# Notes on a nanobody against Gammaproteobacteria peptide methionine sulfoxide reductase

The surface covered here is a mostly greasy patch with a charged rim. Target strands supply Leu57, Phe59, Leu63 and Val97; a helix adds Ala122 and Phe123; Tyr143 sits in a loop nearby. Around them lie the basic residues Lys65, Lys118, Arg119 and Lys126. The target is peptide methionine sulfoxide reductase from Gammaproteobacteria, an enzyme family that repairs oxidized methionine, and the modelled sequence may be one domain of it.

Target sequence: MTGTPIQTRPARDMARPLPEGSFTVFLRGRPITATLTPRARRAAEALGAAMVVEMELFFSCLLRKRLRFHQADTAPESVLEPVELYPGLSLLFRPIVAEVCNIDTLEGEPPVRTMPAKRADAFIPKWVSIDHRSGDWVGEFGY

The binder is a nanobody, a single antibody domain that reaches its target mainly through three loops, CDR1 to CDR3. Numbering runs sequentially along each chain as shown, not by an antibody scheme.

Starting binder sequence: QVQLQESGGGLVQAGGSLRLSCAASGNTYLLNAMGWYRQAPGKEREFVAAILGNVDTNYADSVKGRFTISRDNAKNTVYLQMNSLKPEDTAVYYCASIAYDYWGQGTQVTVSS

A model of the two together, with the target as the first chain:
Amino acid sequence: MTGTPIQTRPARDMARPLPEGSFTVFLRGRPITATLTPRARRAAEALGAAMVVEMELFFSCLLRKRLRFHQADTAPESVLEPVELYPGLSLLFRPIVAEVCNIDTLEGEPPVRTMPAKRADAFIPKWVSIDHRSGDWVGEFGY
Amino acid sequence: QVQLQESGGGLVQAGGSLRLSCAASGNTYLLNAMGWYRQAPGKEREFVAAILGNVDTNYADSVKGRFTISRDNAKNTVYLQMNSLKPEDTAVYYCASIAYDYWGQGTQVTVSS
């Protein structure tokens, strides 16, 4: 008899379910409406490791808004404290300023700086929309 | 690198309207996020409104619905349309290139009772 009992997995964290539809979180006292699609909600509830959703506002030759998704241990720092959307899922606002124009012609990442938190307050987004498709996180944010 | 010149301030009665203008010059990328701040006597300067690029706007709660920020890229000018003015809107209003920390000299707005 060569069978070894398959060890049961540890019980998962019993995180609260995400609300259906939209819900509000507060960043520096400012409300942000978060909307997760049903696919994104299911993916968030099934997370095995902590994740950070970055709302990147990039000031360069052109202004660019981009929603980026990081494992928590590799997420960039920001002058603004992240807020929790769900246990293991945090929302981060990161306004960054390129030190030079023409960054598309540079090798590698251009030099950037973050702005002071008080000035960043002017740009805190009003909403974020998150989806999960074909194994990838996607989304946008805005005003 | 950037020069900002406000105009359009003045004295107005409560319930009235004013339009502020901010003529900007300098490298275009320094003007990506323009806005207005105000400072009343004895208070700290506070955020009023911002326009990011051409269409994304943000407002302080105290002015939302009454004030509208806009820009005219052909003139490099940012506007603040202020409607339904209240005495508590009395302040010096400053135009700013917010991300790059450039400021105008300010224009006085006084709202009488």

In the starting model, the binder's Ala33 (CDR1), Leu52 (CDR2) and Ile98, Ala99 and Tyr100 (CDR3) cover the greasy patch. Its acidic residues pair with the basic rim: Glu44 with Lys118, Asp56 with Lys65, and Asp101 with Arg119. Asn32 and Asn58 add hydrogen bonds. Structures and outcomes alike are model-based predictions, and no experiment has tested them. Each mutant below is compared with the working design, meaning the best one so far.

1. If Ala99→Asp is engineered into this binder, the target is predicted to find it a much looser partner. Residue 99 is in CDR3, where the binder's alanine rests against target Phe59. With aspartate, the model no longer settles on a trustworthy placement, so there are no new contacts to compare. A likely reason is that a charged side chain is costly to bury against an aromatic ring. The working design stays as it is.

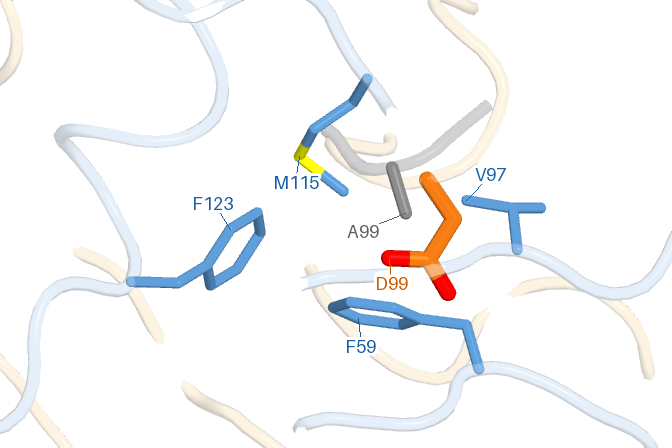
Ala99→Asp laid onto the earlier design's pose, with the old side chain in gray, the new one in orange and target residues Phe59, Val97, Met115 and Phe123 in blue. These views use one predicted model apiece and draw its polar contacts as dashes; some don't hold up in repeat predictions, and the text doesn't count them.

2. Seemingly, the Asn58→Gly mutant's computed affinity for the target is far lower than that of the working design. Asn58, in CDR2, hydrogen-bonds to the backbone of target Ala122 and to Lys126, and also packs against Tyr143. Glycine has no side chain to do any of this, which probably explains the loss. Here too the model gives no reliable pose. The substitution is not kept.

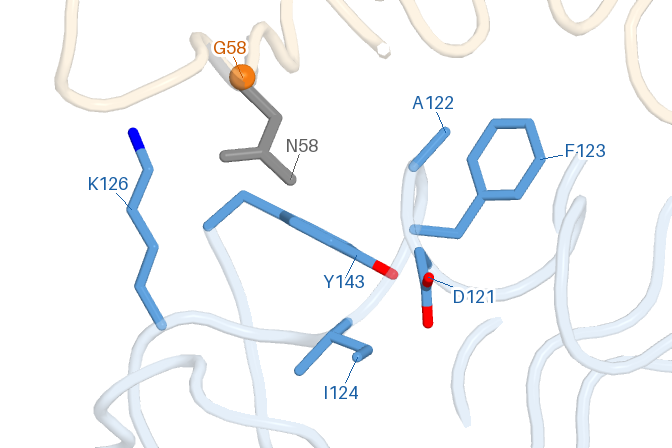
Asn58→Gly, shown with target residues Asp121, Ala122, Phe123, Ile124, Lys126 and Tyr143.

3. Binding of the target by this binder after Ala33→Gly + Tyr59→Asn is predicted to improve. Ala33, in CDR1, packs on target Phe59 and Phe123, and Gly33 only grazes them. Tyr59, in CDR2, merely brushes Lys126, and Asn59 has no steady contact at all. The gains lie elsewhere: the binder's Tyr100 now hydrogen-bonds to the backbone of Phe59 and Ala98, while Tyr29 lets go of Cys61. Trimming two side chains may let Tyr100 settle better, but the pair cannot be split into separate credits. Both substitutions enter the working design.

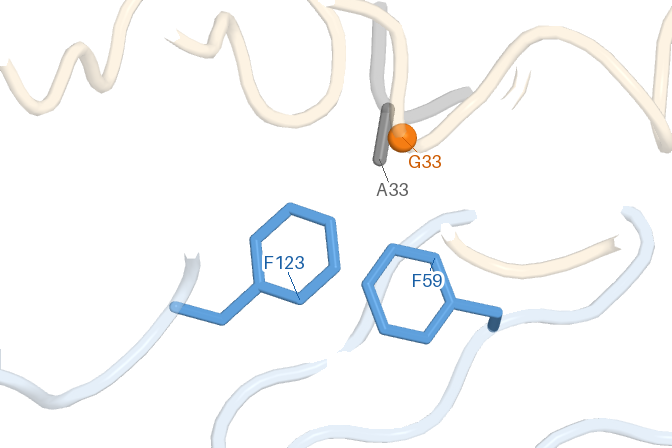
Ala33→Gly, shown with target residues Phe59 and Phe123.

4. If Tyr29→Ser is engineered into this binder, the target is predicted to find it an essentially unchanged partner. Tyr29, in CDR1, packs on target Cys101, whereas the small Ser29 just skims Ser60 and Cys61. Tyr100 also loses its hydrogen bond to the backbone of Phe59. Since a large aromatic ring can go at so little predicted cost, its contact probably contributes little. The working design keeps Tyr29.

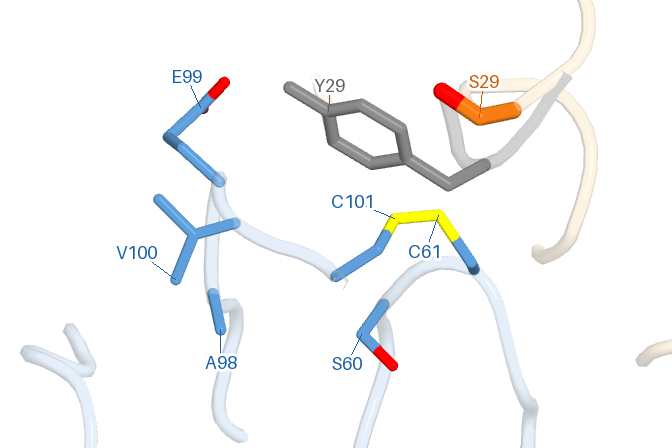
Tyr29→Ser, shown with target residues Ser60, Cys61, Ala98, Glu99, Val100 and Cys101.

5. Seemingly, the Leu52→Ile + Ala99→Gln mutant's computed affinity for the target is about the same as that of the working design. In CDR2, Ile52 packs on Leu57, Phe123 and Tyr143, just as Leu52 does. In CDR3, Gln99 still packs on Phe59, but the backbone hydrogen bond from residue 99 to Arg119 is gone. Around them, Tyr29 regains Cys61, Asn32 swaps its hydrogen bond to the Ser60 backbone for packing on Phe59, and the backbone of Thr57 bonds to Lys126, while Tyr100 loses both of its hydrogen bonds. Gains and losses may roughly cancel, and this mutant alone cannot separate the two substitutions. Neither is carried forward.

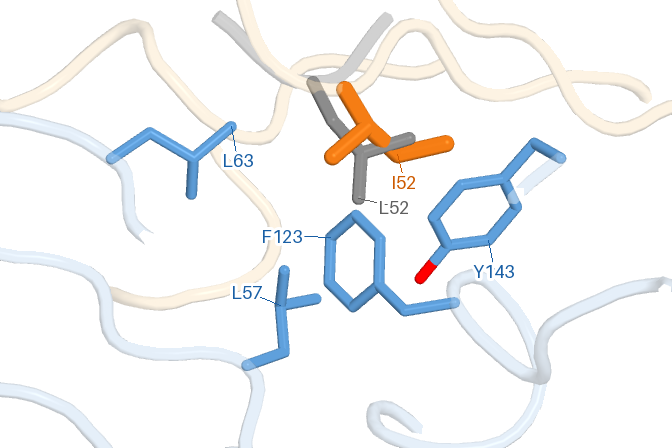
Leu52→Ile, shown with target residues Leu57, Leu63, Phe123 and Tyr143.

6. Binding of the target by this binder after Asn32→Arg is predicted to remain comparable. Asn32, in CDR1, hydrogen-bonds to the backbone of Ser60. The longer Arg32 bonds to the backbone of neighbouring Cys61 instead and packs on Phe59, while Tyr100 gives up its bond to the Phe59 backbone. One polar contact seems to stand in for another. The working design retains Asn32.

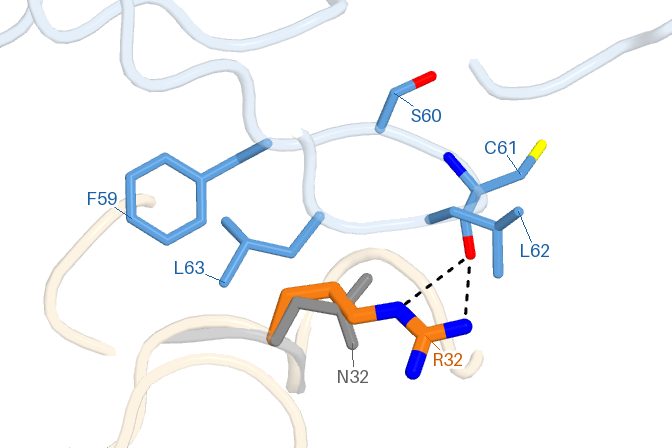
Asn32→Arg, shown with target residues Phe59, Ser60, Cys61, Leu62 and Leu63.

7. If Ala99→Pro is engineered into this binder, the target is predicted to find it a much looser partner. In the working design, Ala99 packs on Phe59 and its backbone hydrogen-bonds to Arg119. With proline the model offers no dependable pose. Proline lacks the backbone N–H of other residues and stiffens the chain, so it may not suit this CDR3 position. Ala99 remains.

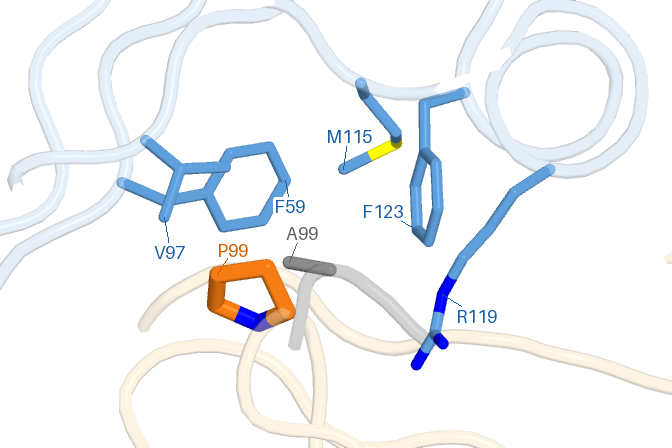
Ala99→Pro, shown with target residues Phe59, Val97, Met115, Arg119 and Phe123.

8. Seemingly, the Asn32→Asp + Gly33→Phe mutant's computed affinity for the target is far lower than that of the working design. These CDR1 neighbours start as an asparagine bonded to the Ser60 backbone and a glycine lightly touching Phe59 and Phe123. Neither replacement can be placed with confidence. The bulk of phenylalanine and the charge of aspartate are both plausible causes, and this mutant does not tell them apart. Both substitutions are dropped.

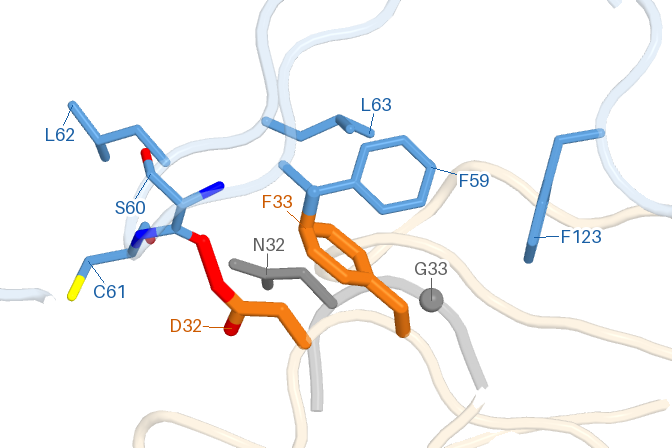
Asn32→Asp and Gly33→Phe, shown with target residues Phe59, Ser60, Cys61, Leu62, Leu63 and Phe123.

9. Binding of the target by this binder after Leu52→Ile alone is predicted to improve. Ile52 packs on the same three target residues as Leu52: Leu57, Phe123 and Tyr143. Its own contacts therefore don't explain the gain. Elsewhere, Glu44 forms a salt bridge with Lys118, the Thr57 backbone bonds to Lys126, and Ala99 reaches Phe123, though Tyr100 loses its two hydrogen bonds. Isoleucine's different branching may favour this rearrangement. Compared with mutant 5, the result also suggests that Gln99 cancels the benefit. Ile52 joins the working design.

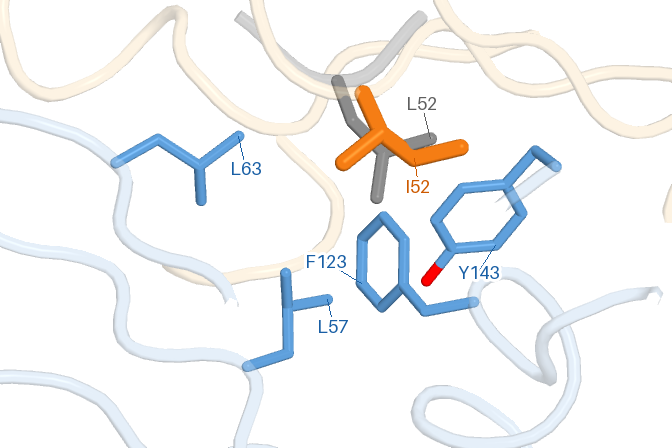
Leu52→Ile on its own, shown with target residues Leu57, Leu63, Phe123 and Tyr143.

10. If Asn32→Ser + Asn58→Ile is engineered into this binder, the target is predicted to find it a looser partner. Ser32 keeps the hydrogen bond to the Ser60 backbone but loses packing on Leu63. Ile58 packs on Phe123 and Tyr143 but gives up Asn58's hydrogen bonds to the backbone of Ala122 and Ile124. The Glu44 salt bridge, the Thr57 bond and the Ala99 contact with Phe123 go as well, while Tyr100 regains a bond to the Ala98 backbone. The lost polar contacts at 58 may matter most, though the pair leaves this open. The working design is unchanged.

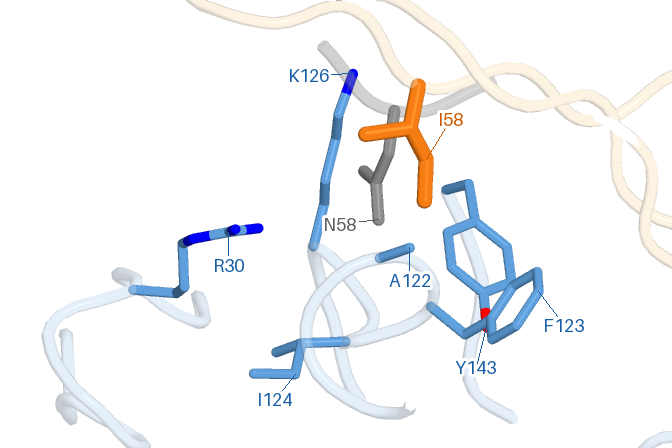
Asn58→Ile, shown with target residues Arg30, Ala122, Phe123, Ile124, Lys126 and Tyr143.

11. Seemingly, the Gly33→Leu + Asp56→Glu mutant's computed affinity for the target is far lower than that of the working design. Glu56, in CDR2, keeps both the salt bridge with Lys65 and the packing on Tyr143. Leu33 packs on Phe59 and Phe123 more fully than glycine does, yet Ile52 comes off Leu57, and the Glu44 and Thr57 contacts with Lys118 and Lys126 vanish. Ala50 gains Phe123, and Tyr100 gains the Ala98 backbone. Bulk at 33 is the likelier problem, but the pairing keeps that uncertain. Neither substitution is adopted.

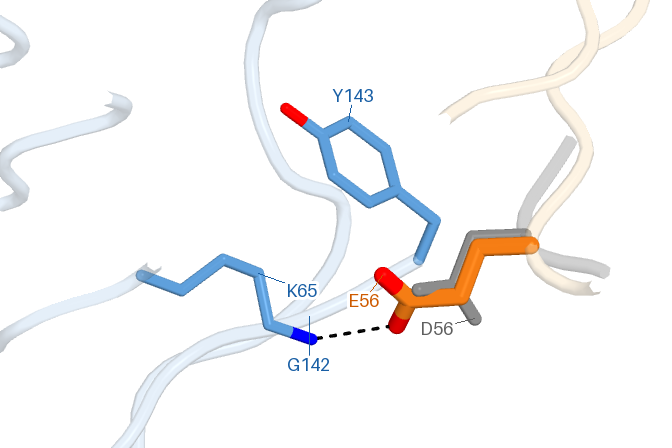
Asp56→Glu, shown with target residues Lys65, Gly142 and Tyr143.

12. Binding of the target by this binder after Ala50→Asn + Asn58→Ile is predicted to deteriorate greatly. Asn50, in CDR2, gains a hydrogen bond to the Ala122 backbone, where Ala50 has only a glancing touch. Ile58 holds on to Tyr143 but loses Asn58's bonds to the backbone of Ala122 and Ile124. Glu44, Phe47 and Thr57 also lose their contacts with Lys118, Ala122 and Lys126. The new bond apparently does not make up for all this, and the blame cannot be divided. The working design stands.

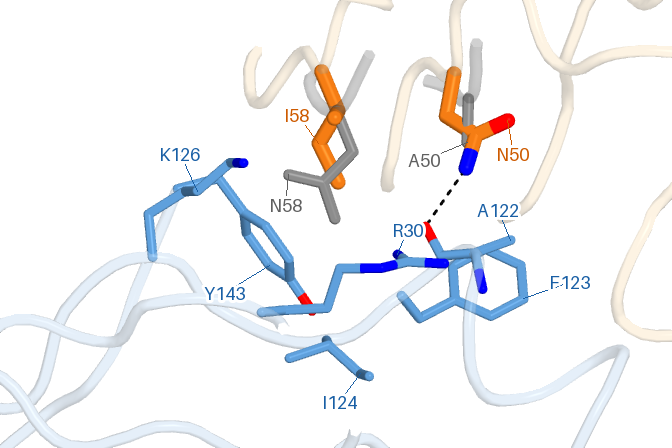
Ala50→Asn and Asn58→Ile, shown with target residues Arg30, Ala122, Phe123, Ile124, Lys126 and Tyr143.

13. If Gly33→Val is engineered into this binder, the target is predicted to find it a much looser partner. Val33 packs on Phe59 and Phe123, which Gly33 only brushes. In exchange, Ile52 loses Leu57, and Ala99 loses both Phe123 and its backbone bond to Arg119. The added bulk probably pushes these neighbours out of place. Gly33 is retained.

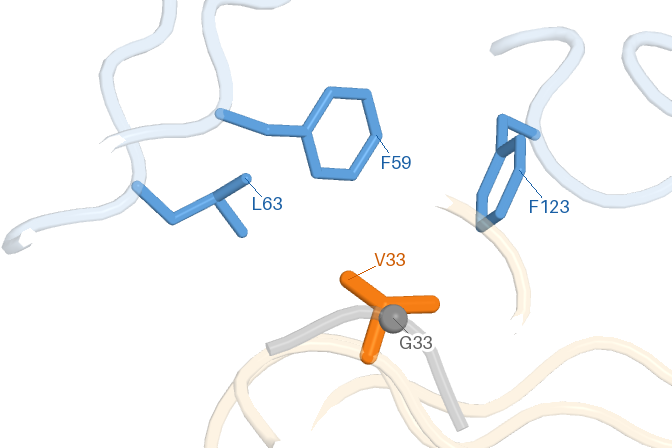
Gly33→Val, shown with target residues Phe59, Leu63 and Phe123.

14. Seemingly, the Ile98→Val + Tyr100→His mutant's computed affinity for the target is about the same as that of the working design. In CDR3, the slightly smaller Val98 keeps its backbone bond to Arg119 and its packing on Arg119 and Phe123, losing only Ala122, which Ala50 now covers. His100 makes only faint contact where Tyr100 packs on Phe59 and Val97. Why that weakening costs so little is not clear from the contacts. The working design keeps Ile98 and Tyr100.

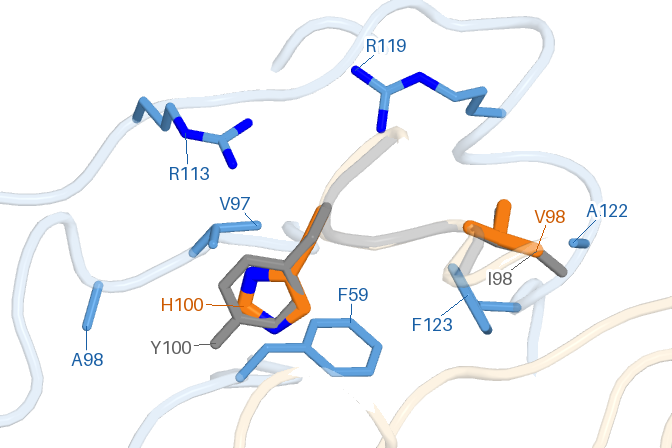
Ile98→Val and Tyr100→His, shown with target residues Phe59, Val97, Ala98, Arg113, Arg119, Ala122 and Phe123.

15. Binding of the target by this binder after Ile52→Thr is predicted to deteriorate greatly. Ile52 packs on Leu57, Phe123 and Tyr143, but Thr52 packs only on Leu63. The Thr57 bond to Lys126 and the Ala99 contact with Phe123 disappear too, while Ala50 picks up Phe123. Threonine is similar in shape but more polar, so it probably suits this greasy pocket poorly. Ile52 stays.

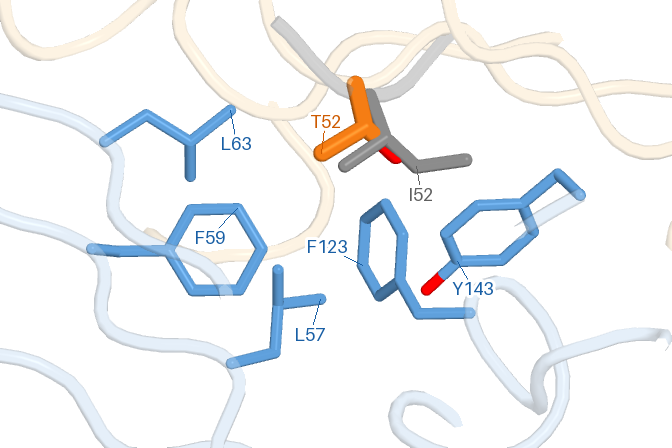
Ile52→Thr, shown with target residues Leu57, Phe59, Leu63, Phe123 and Tyr143.

16. If Gly33→Met is engineered into this binder, the target is predicted to find it a much looser partner. Met33 packs on Phe59, apparently displacing Ala99, which moves to Val97 and shifts its backbone bond from Arg119 to Arg113. Asn58 gains a bond to Lys126 as the Thr57 backbone loses its own. Even a flexible side chain seems too large here. The working design is unchanged.

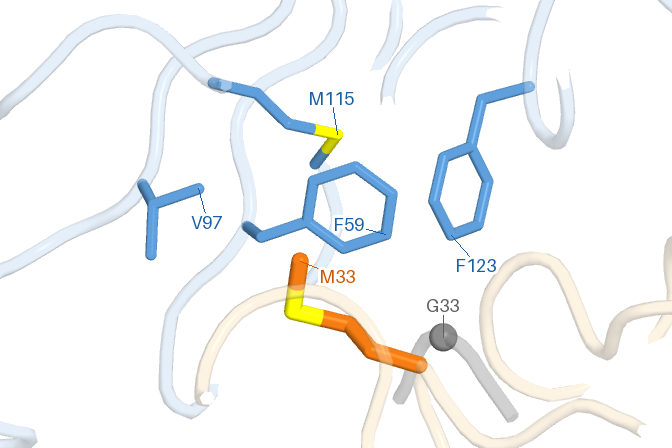
Gly33→Met, shown with target residues Phe59, Val97, Met115 and Phe123.

The overall best is therefore the design from mutant 9, which carries Ala33→Gly, Tyr59→Asn and Leu52→Ile. It is predicted to bind far better than the starting binder.

Final binder sequence: QVQLQESGGGLVQAGGSLRLSCAASGNTYLLNGMGWYRQAPGKEREFVAAIIGNVDTNNADSVKGRFTISRDNAKNTVYLQMNSLKPEDTAVYYCASIAYDYWGQGTQVTVSS

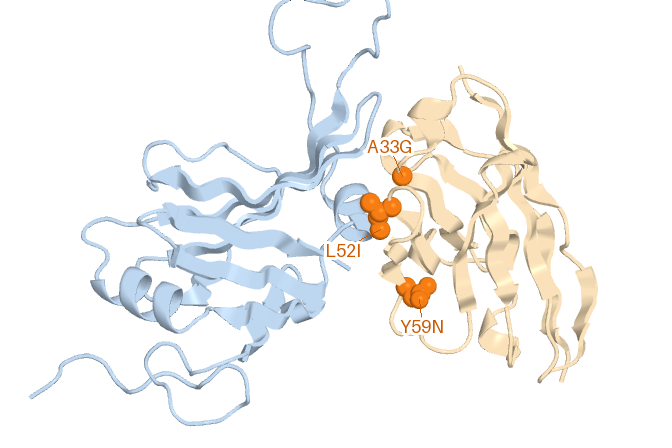
The whole final complex, with the target in pale blue, the binder in pale orange and the side chains that differ from the start as orange spheres.

What this target wants from a binder, as far as the predictions go, is a close greasy fit framed by polar and charged contacts. At position 52 they favor a branched, fully nonpolar side chain against Leu57, Phe123 and Tyr143: isoleucine over leucine, and either over threonine. Position 33 should stay very small. Valine and methionine each fail there alone, and leucine and phenylalanine fail in pairs, even where the larger side chain gains contacts of its own. The step from alanine to glycine comes with Tyr59→Asn, so its own share is unknown.

Position 99 favors alanine, which is small and uncharged. Aspartate and proline are strongly disfavored, and glutamine appears to cost something. Position 58 favors asparagine, whose side chain reaches the backbone of Ala122 and Ile124. Glycine fails there, and isoleucine appears only in losing pairs, so the case against it is suggestive. Asp56, Glu44 and Asp101 suit the basic rim of Lys65, Lys118 and Arg119, although no mutant tests removing those charges.

Other positions look more forgiving. Serine at 29 and arginine at 32 change little, as do valine at 98 and histidine at 100 when made together. The broader lesson is that a new contact is not a gain in itself: side chains that add one at position 33 are predicted to lose more from their neighbours.